Nanobody recognition of a thioredoxin family protein

The target, a thioredoxin family protein from a Planctomycetales bacterium: MRTLVLLSIAFATQLASAAEPALIGNNIAWRAEYDSAYREMQAEQRPMLVYIKSDACLYCRRMESTYNDPTVVNEVRGRFVPTVINSTTNPALARKLGARVYPTTVIISADGNIVDAIPGYLTADQFHARLRTAKTR

The starting nanobody: QVQLVESGGGLVQAGGSLRLSCAASGITDNNFIMAWYRQDPGKQRALVARIIGDVITDYDDSVKGRFTISRDNAKNTVHLQMNSLKPEDTAVYYCNAEPLFRGRDYWGQGTQVTVSS

Folding the sequences together gives this model.
């Protein structure tokens, strides 16, 4: 059991060799690349959840606490392909997805449509309620 | 294979209205961000309005409250309703399709809007 757990953890950390934000926590498997997450969305027919942050983001620490809430974690892992975009390093993609403030969460349906854009910080209860009502198709 | 054809441009008096239409062919789903740009002679094309998916619209400040972008997915058309037109709205208006995933933008040929004082 410890060898299987170590292999699973090592396998997950080896596969996530890209520079993931270590400050988001480890409860959601954030995909490092938007294009890979988009292809995964298409292949698995699951919607994407896109967390858009910046280096100068005052409320991103609070939003990352929301993303680590167990109820939010369970909803995201159960329903979405999660990915993160840092607008400081990729401002063009952040703008393309409609982000005007940070943090912003964007929901892309399995059909490839942007169906929600959630500007700013939400508490775990508020965010979970918003996720439950998101159009996924 | 994506083609965009604009219509609805023309000459109108200040204070009047026009409705631009963009017929899109070769688009099989809602994977494109649709937009209207306009271009004055000798200048770069500038964003007027865009519609992202079914929920997000974005407008240049100079047209907010006067222009409305809308999308008819059944007909693969995008419209720009232009009300309270001003002489400074005179430009060539272009329809644009930007893919949400990797790919190139598509542009229409443009339609002239002329607003007389």

The target's site includes two helical patches, one bearing Tyr34, Asp35, Tyr38, Arg39 and Gln42, the other Arg95, Lys96 and Leu97. Its loops contribute Gly98, Arg100 and Asp111 to Ile114, and its strands add Ile108 and Val115 to Ala117. Numbering runs sequentially along each chain rather than by an antibody scheme, and residues are the binder's unless assigned to the target. All structures and binding effects here are computed, and none is measured.

Round 1. N31W/R50Q changes CDR1 Asn31, which grazes the target's Tyr38 and Asp111 to Asn113, and CDR2 Arg50, which hydrogen-bonds to the backbone of target Arg95. The variant is predicted to bind less avidly than the running best, here the starting design, and is dropped. Trp31 rests on target Gly112 and Gln50 brushes target Arg100. Asp54 gains hydrogen bonds, but Leu100 leaves target Tyr38. Neither edit can be blamed separately.

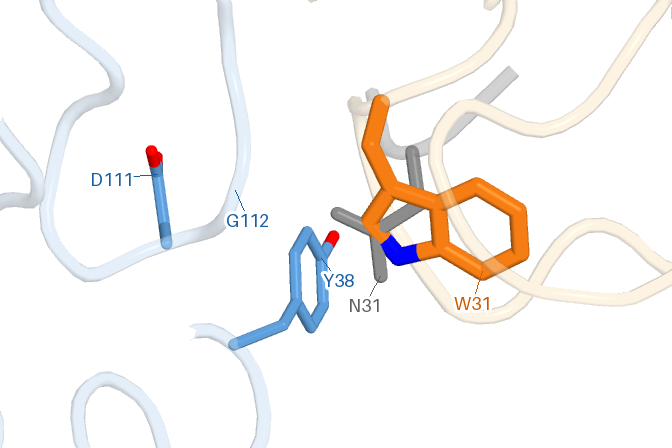
N31W beside target Tyr38, Asp111 and Gly112, with the old side chain gray, the new one orange and target residues blue. Dashes in these pictures mark polar contacts in a single prediction; the text follows the consensus of the predictions, so the two can differ.

Round 2. I33V/P99Y changes CDR1 Ile33, which lies against target Lys96, and CDR3 Pro99, whose backbone hydrogen-bonds to that lysine. The predicted verdict is stabilizing for binding, and both edits are carried forward. Val33 keeps the lysine contact, while Tyr99 finds no lasting partner. Leu100 loses its backbone hydrogen bonds, but Asp29 and Asn31 now bond to the target's Tyr38 and Tyr34, respectively. The pair may work indirectly, by letting CDR1 settle against this helix.

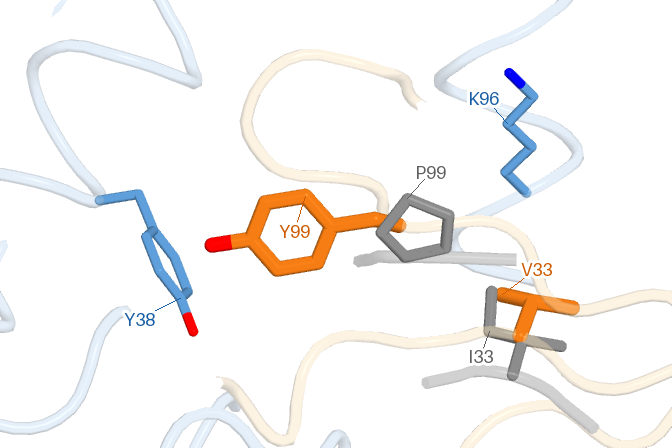
I33V/P99Y with target Tyr38 and Lys96.

Round 3. N31P/I56H replaces Asn31, now touching the target's Tyr34, Tyr38 and Gly112, and CDR2 Ile56, which sits against the target's Gly98 and Ala117. Against the running best, the pair is expected to lose on binding by a wide margin. No reliable complex emerges. Lost hydrogen bonds, disturbed packing or both could be responsible.

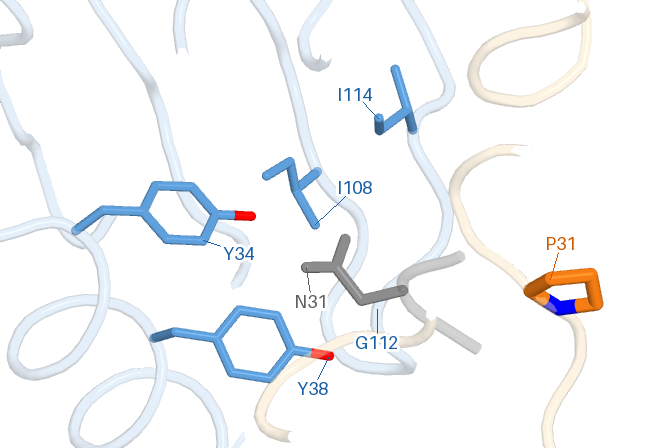
N31P overlaid on the earlier pose, near target Tyr34, Tyr38 and Gly112.

Round 4. N31P/D58E combines the same proline with a change to CDR2 Asp58, which forms a salt bridge with target Arg100. The pair is predicted to make the nanobody a far looser binder than the running best. Its placement is again uncertain. Suspicion falls on the proline shared with round 3, though neither round isolates it.

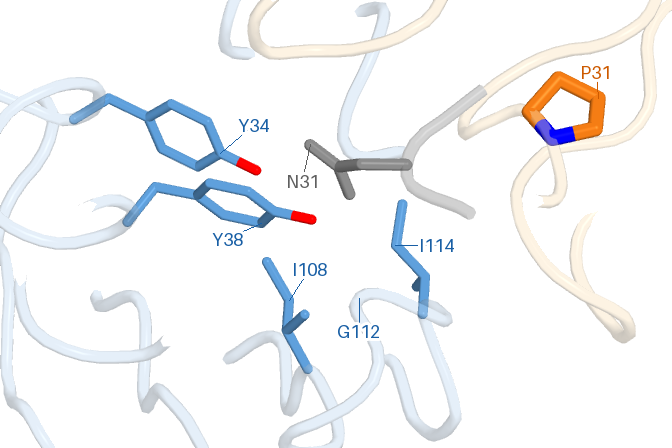
N31P overlaid on the earlier pose, with target Tyr34, Tyr38 and Ile114.

Round 5. R50Q alone replaces Arg50, whose positive charge now lies close to target Arg95. Predicted binding rises, and the variant becomes the running best. Gln50 only brushes target Arg100, while Asn30 gains a backbone hydrogen bond to target Asp111 and Val55 settles on the target's Ile114 and Ala117. A neutral side chain plausibly relieves repulsion without disturbing the key contacts. This casts suspicion on Trp31 in round 1, although the background differs.

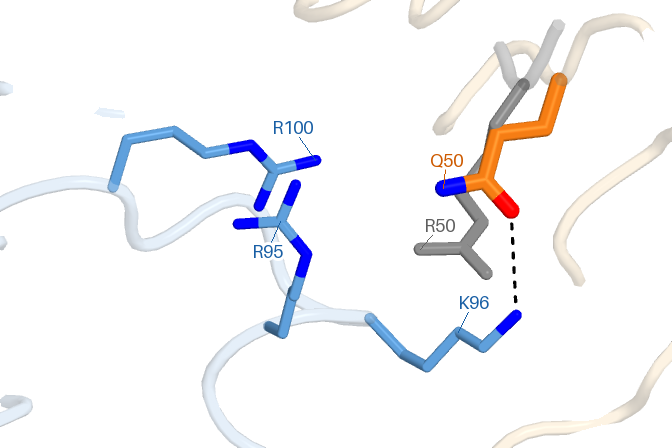
R50Q with target Arg95, Lys96 and Arg100.

Round 6. I56H alone replaces Ile56, now nestled against the target's Gly98 and Arg100. With the edit in place, the binder is expected to underperform the running best severely. No dependable pose is found. A polar, flat imidazole may be a poor substitute for a branched hydrocarbon in this pocket.

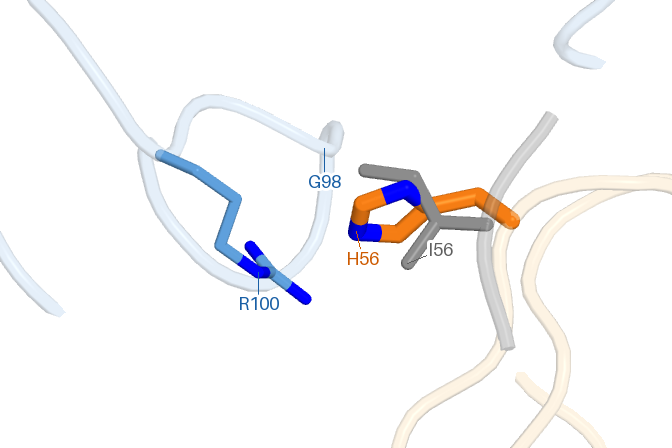
I56H overlaid on the earlier pose, beside target Gly98 and Arg100.

Round 7. I56H/D58E alters both Ile56, against the target's Gly98 and Arg100, and Asp58, salt-bridged to that arginine. The variant is predicted to bind far less avidly than the running best. It has no trustworthy pose. His56 is enough to cause this, so the round says little about Glu58.

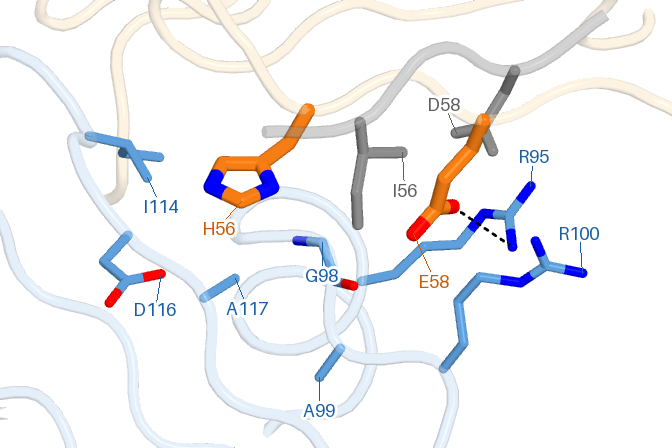
I56H/D58E with target Gly98, Arg100 and Ala117.

Round 8. Y99P restores the original proline in place of Tyr99, which has no persistent target contact. The computed verdict is strongly destabilizing for binding, and the complex is no longer well defined. Direct contacts do not explain this. Proline restricts the backbone and may deny CDR3 the shape that the current interface needs.

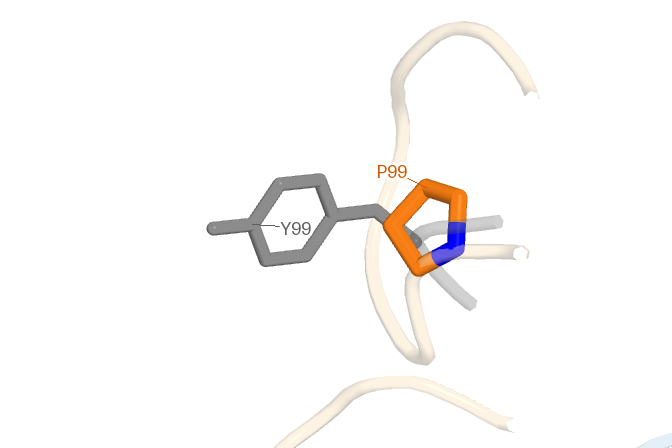
Y99P, with no target residue close enough to be drawn.

Round 9. N31P alone replaces Asn31, which hydrogen-bonds to target Tyr34 and the backbone of target Gly112, and leans on target Tyr38. Against the running best, the edit is expected to lose heavily on binding. No credible pose remains. Proline has neither a side-chain amide nor a backbone NH, so it probably cannot maintain this network, which could also account for rounds 3 and 4.

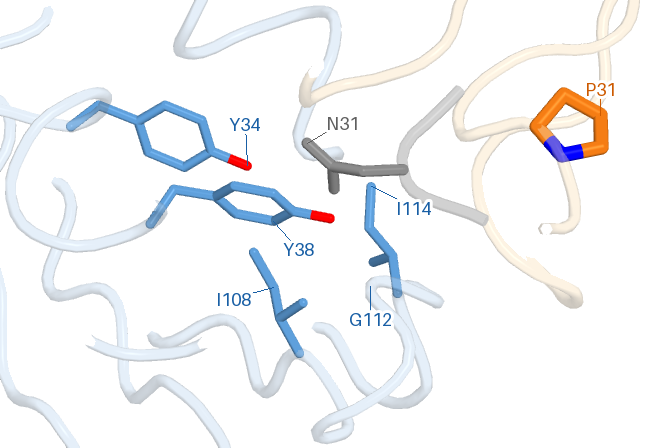
N31P overlaid on the earlier pose, among target Tyr34, Tyr38 and Gly112.

Round 10. Q50D places a negative charge where Gln50 skims target Arg100. As modelled, the edit makes the nanobody a much looser binder than the running best. Asp50 does form a salt bridge with target Arg95, but Asp29 loses its packing on target Tyr38 and its hydrogen bond to target Gln42. The new ion pair may shift the binder at the expense of CDR1.

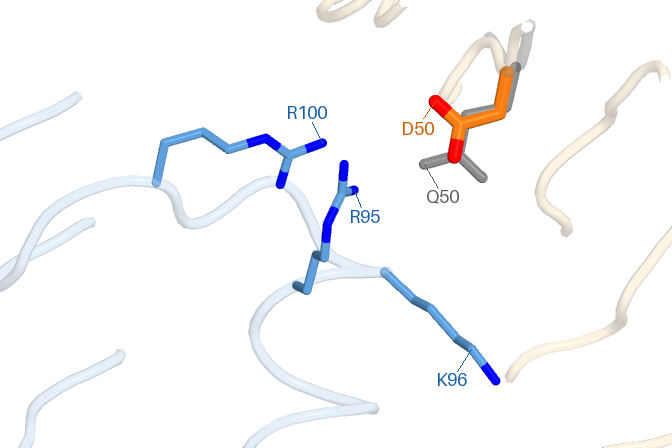
Q50D with target Arg95, Lys96 and Arg100.

Round 11. R102T replaces CDR3 Arg102, which lies near the like charge of target Arg39. Predicted binding drops sharply, and no reliable pose is obtained. The contacts do not explain this, since removing repulsion should help. Arginine may support the loop's shape or complement target Asp35, its salt-bridge partner in the starting design.

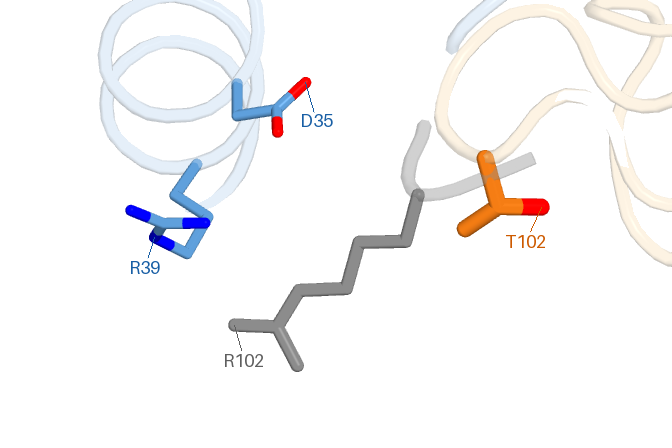
R102T with target Asp35 and Arg39.

Round 12. D54S changes CDR2 Asp54, which hydrogen-bonds to target Asn113 and pairs backbone to backbone with target Ile114. With the edit in place, the binder is expected to roughly match the running best, which is retained. Ser54 keeps both interactions, and Asn73 gains a hydrogen bond to target Asn113 while some packing elsewhere is lost. A small polar residue seems sufficient here, charged or not.

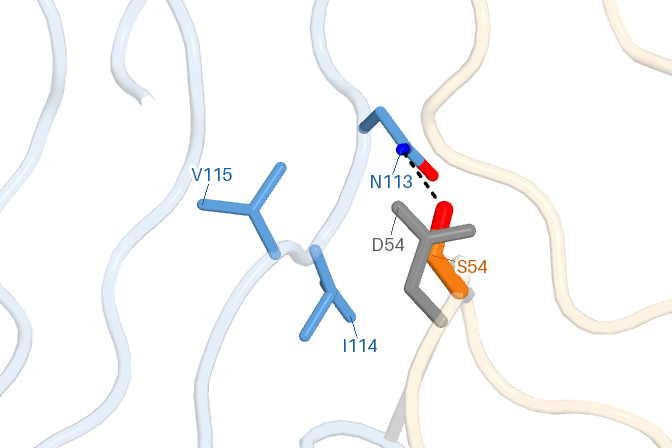
D54S with target Asn113, Ile114 and Val115.

Round 13. I52L changes CDR2 Ile52, which rests against the target's Lys96 and Ile114. The variant is predicted to bind much less avidly than the running best. It cannot be placed with confidence. Leucine is the same size but branches farther from the backbone, so shape probably matters here as well as hydrophobicity.

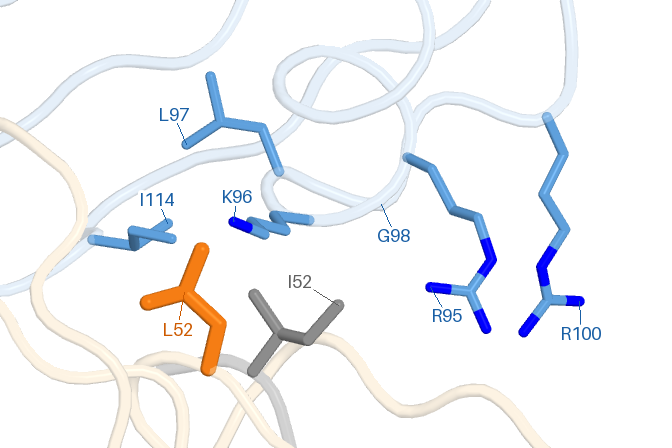
I52L with target Lys96, Leu97 and Ile114.

Round 14. D58S replaces Asp58, the salt-bridge partner of target Arg100. The predicted verdict is strongly destabilizing for binding. No convincing pose survives. Serine is short and uncharged, which suggests that the ion pair is an important anchor.

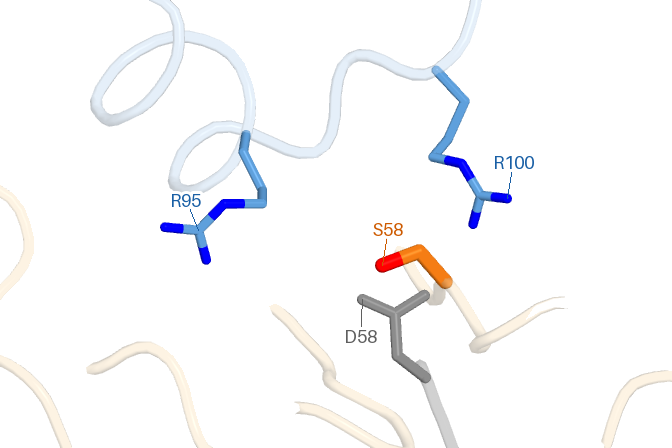
D58S with target Arg95 and Arg100.

Round 15. D58E alone lengthens Asp58, paired with target Arg100, by one methylene. Against the running best, the edit is expected to win on binding, and it is carried forward. Glu58 keeps the salt bridge, so the contacts alone do not explain the gain, though extra reach may improve the geometry. Its partner edits probably masked any benefit in rounds 4 and 7.

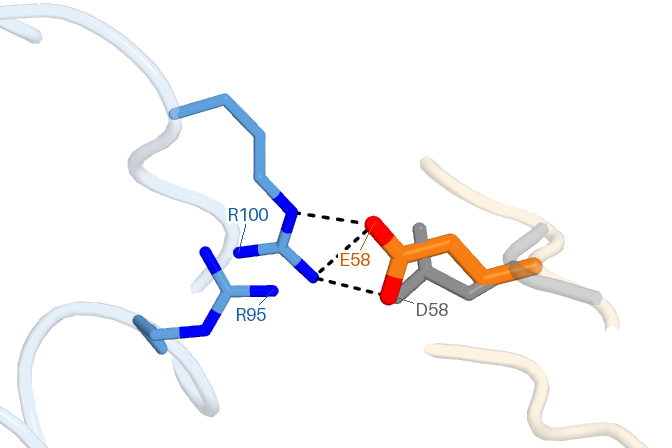
D58E with target Arg95 and Arg100.

Round 16. D29I replaces CDR1 Asp29, which hydrogen-bonds to the target's Tyr38 and Gln42 and also leans on that tyrosine. The edit is predicted to make the nanobody a far looser binder than the running best. Ile29 holds no steady contact, and Asn30 and Asn31 lose hydrogen bonds to the target's Asp111 and Tyr34. New backbone bonds from Tyr99 and Leu100 evidently fail to compensate. The carboxylate appears to hold CDR1 in place.

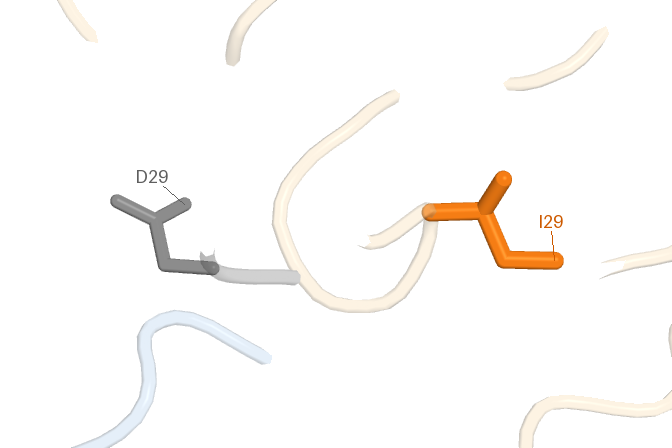
D29I with the old binder overlaid on the new pose and no target residue close enough to be drawn.

The overall best is the round 15 design, I33V/R50Q/D58E/P99Y, which has a confidently modelled interface and is predicted to bind far better than the start: QVQLVESGGGLVQAGGSLRLSCAASGITDNNFVMAWYRQDPGKQRALVAQIIGDVITEYDDSVKGRFTISRDNAKNTVHLQMNSLKPEDTAVYYCNAEYLFRGRDYWGQGTQVTVSS

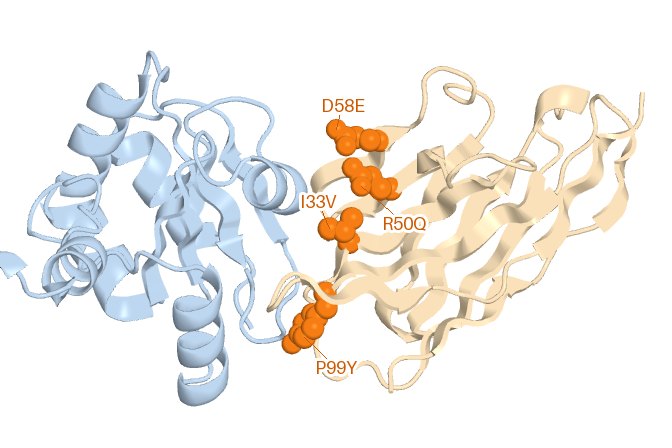
The final complex, with the target pale blue, the binder pale orange and side chains that differ from the start as orange spheres.

Against this target, the predictions favor a polar CDR1, with Asp29 bonding to the target's Tyr38 and Gln42, and Asn31 bridging the target's Tyr34 and Gly112. In CDR2 they favor isoleucine at 52 and 56, a small hydrogen-bonding residue at 54, neutral glutamine at 50, and an acid at 58, preferably glutamate, facing target Arg100. In CDR3 they favor Tyr99, introduced with Val33, and keeping Arg102. Val55, Glu98, Leu100 and Phe101 also line the modelled interface but are untested by edits.

The predictions argue against proline at 31 or 99, isoleucine at 29, leucine at 52, histidine at 56, serine at 58, threonine at 102, and arginine or aspartate at 50. They favor judging an edit by the whole interface, since a new salt bridge can come with greater losses elsewhere.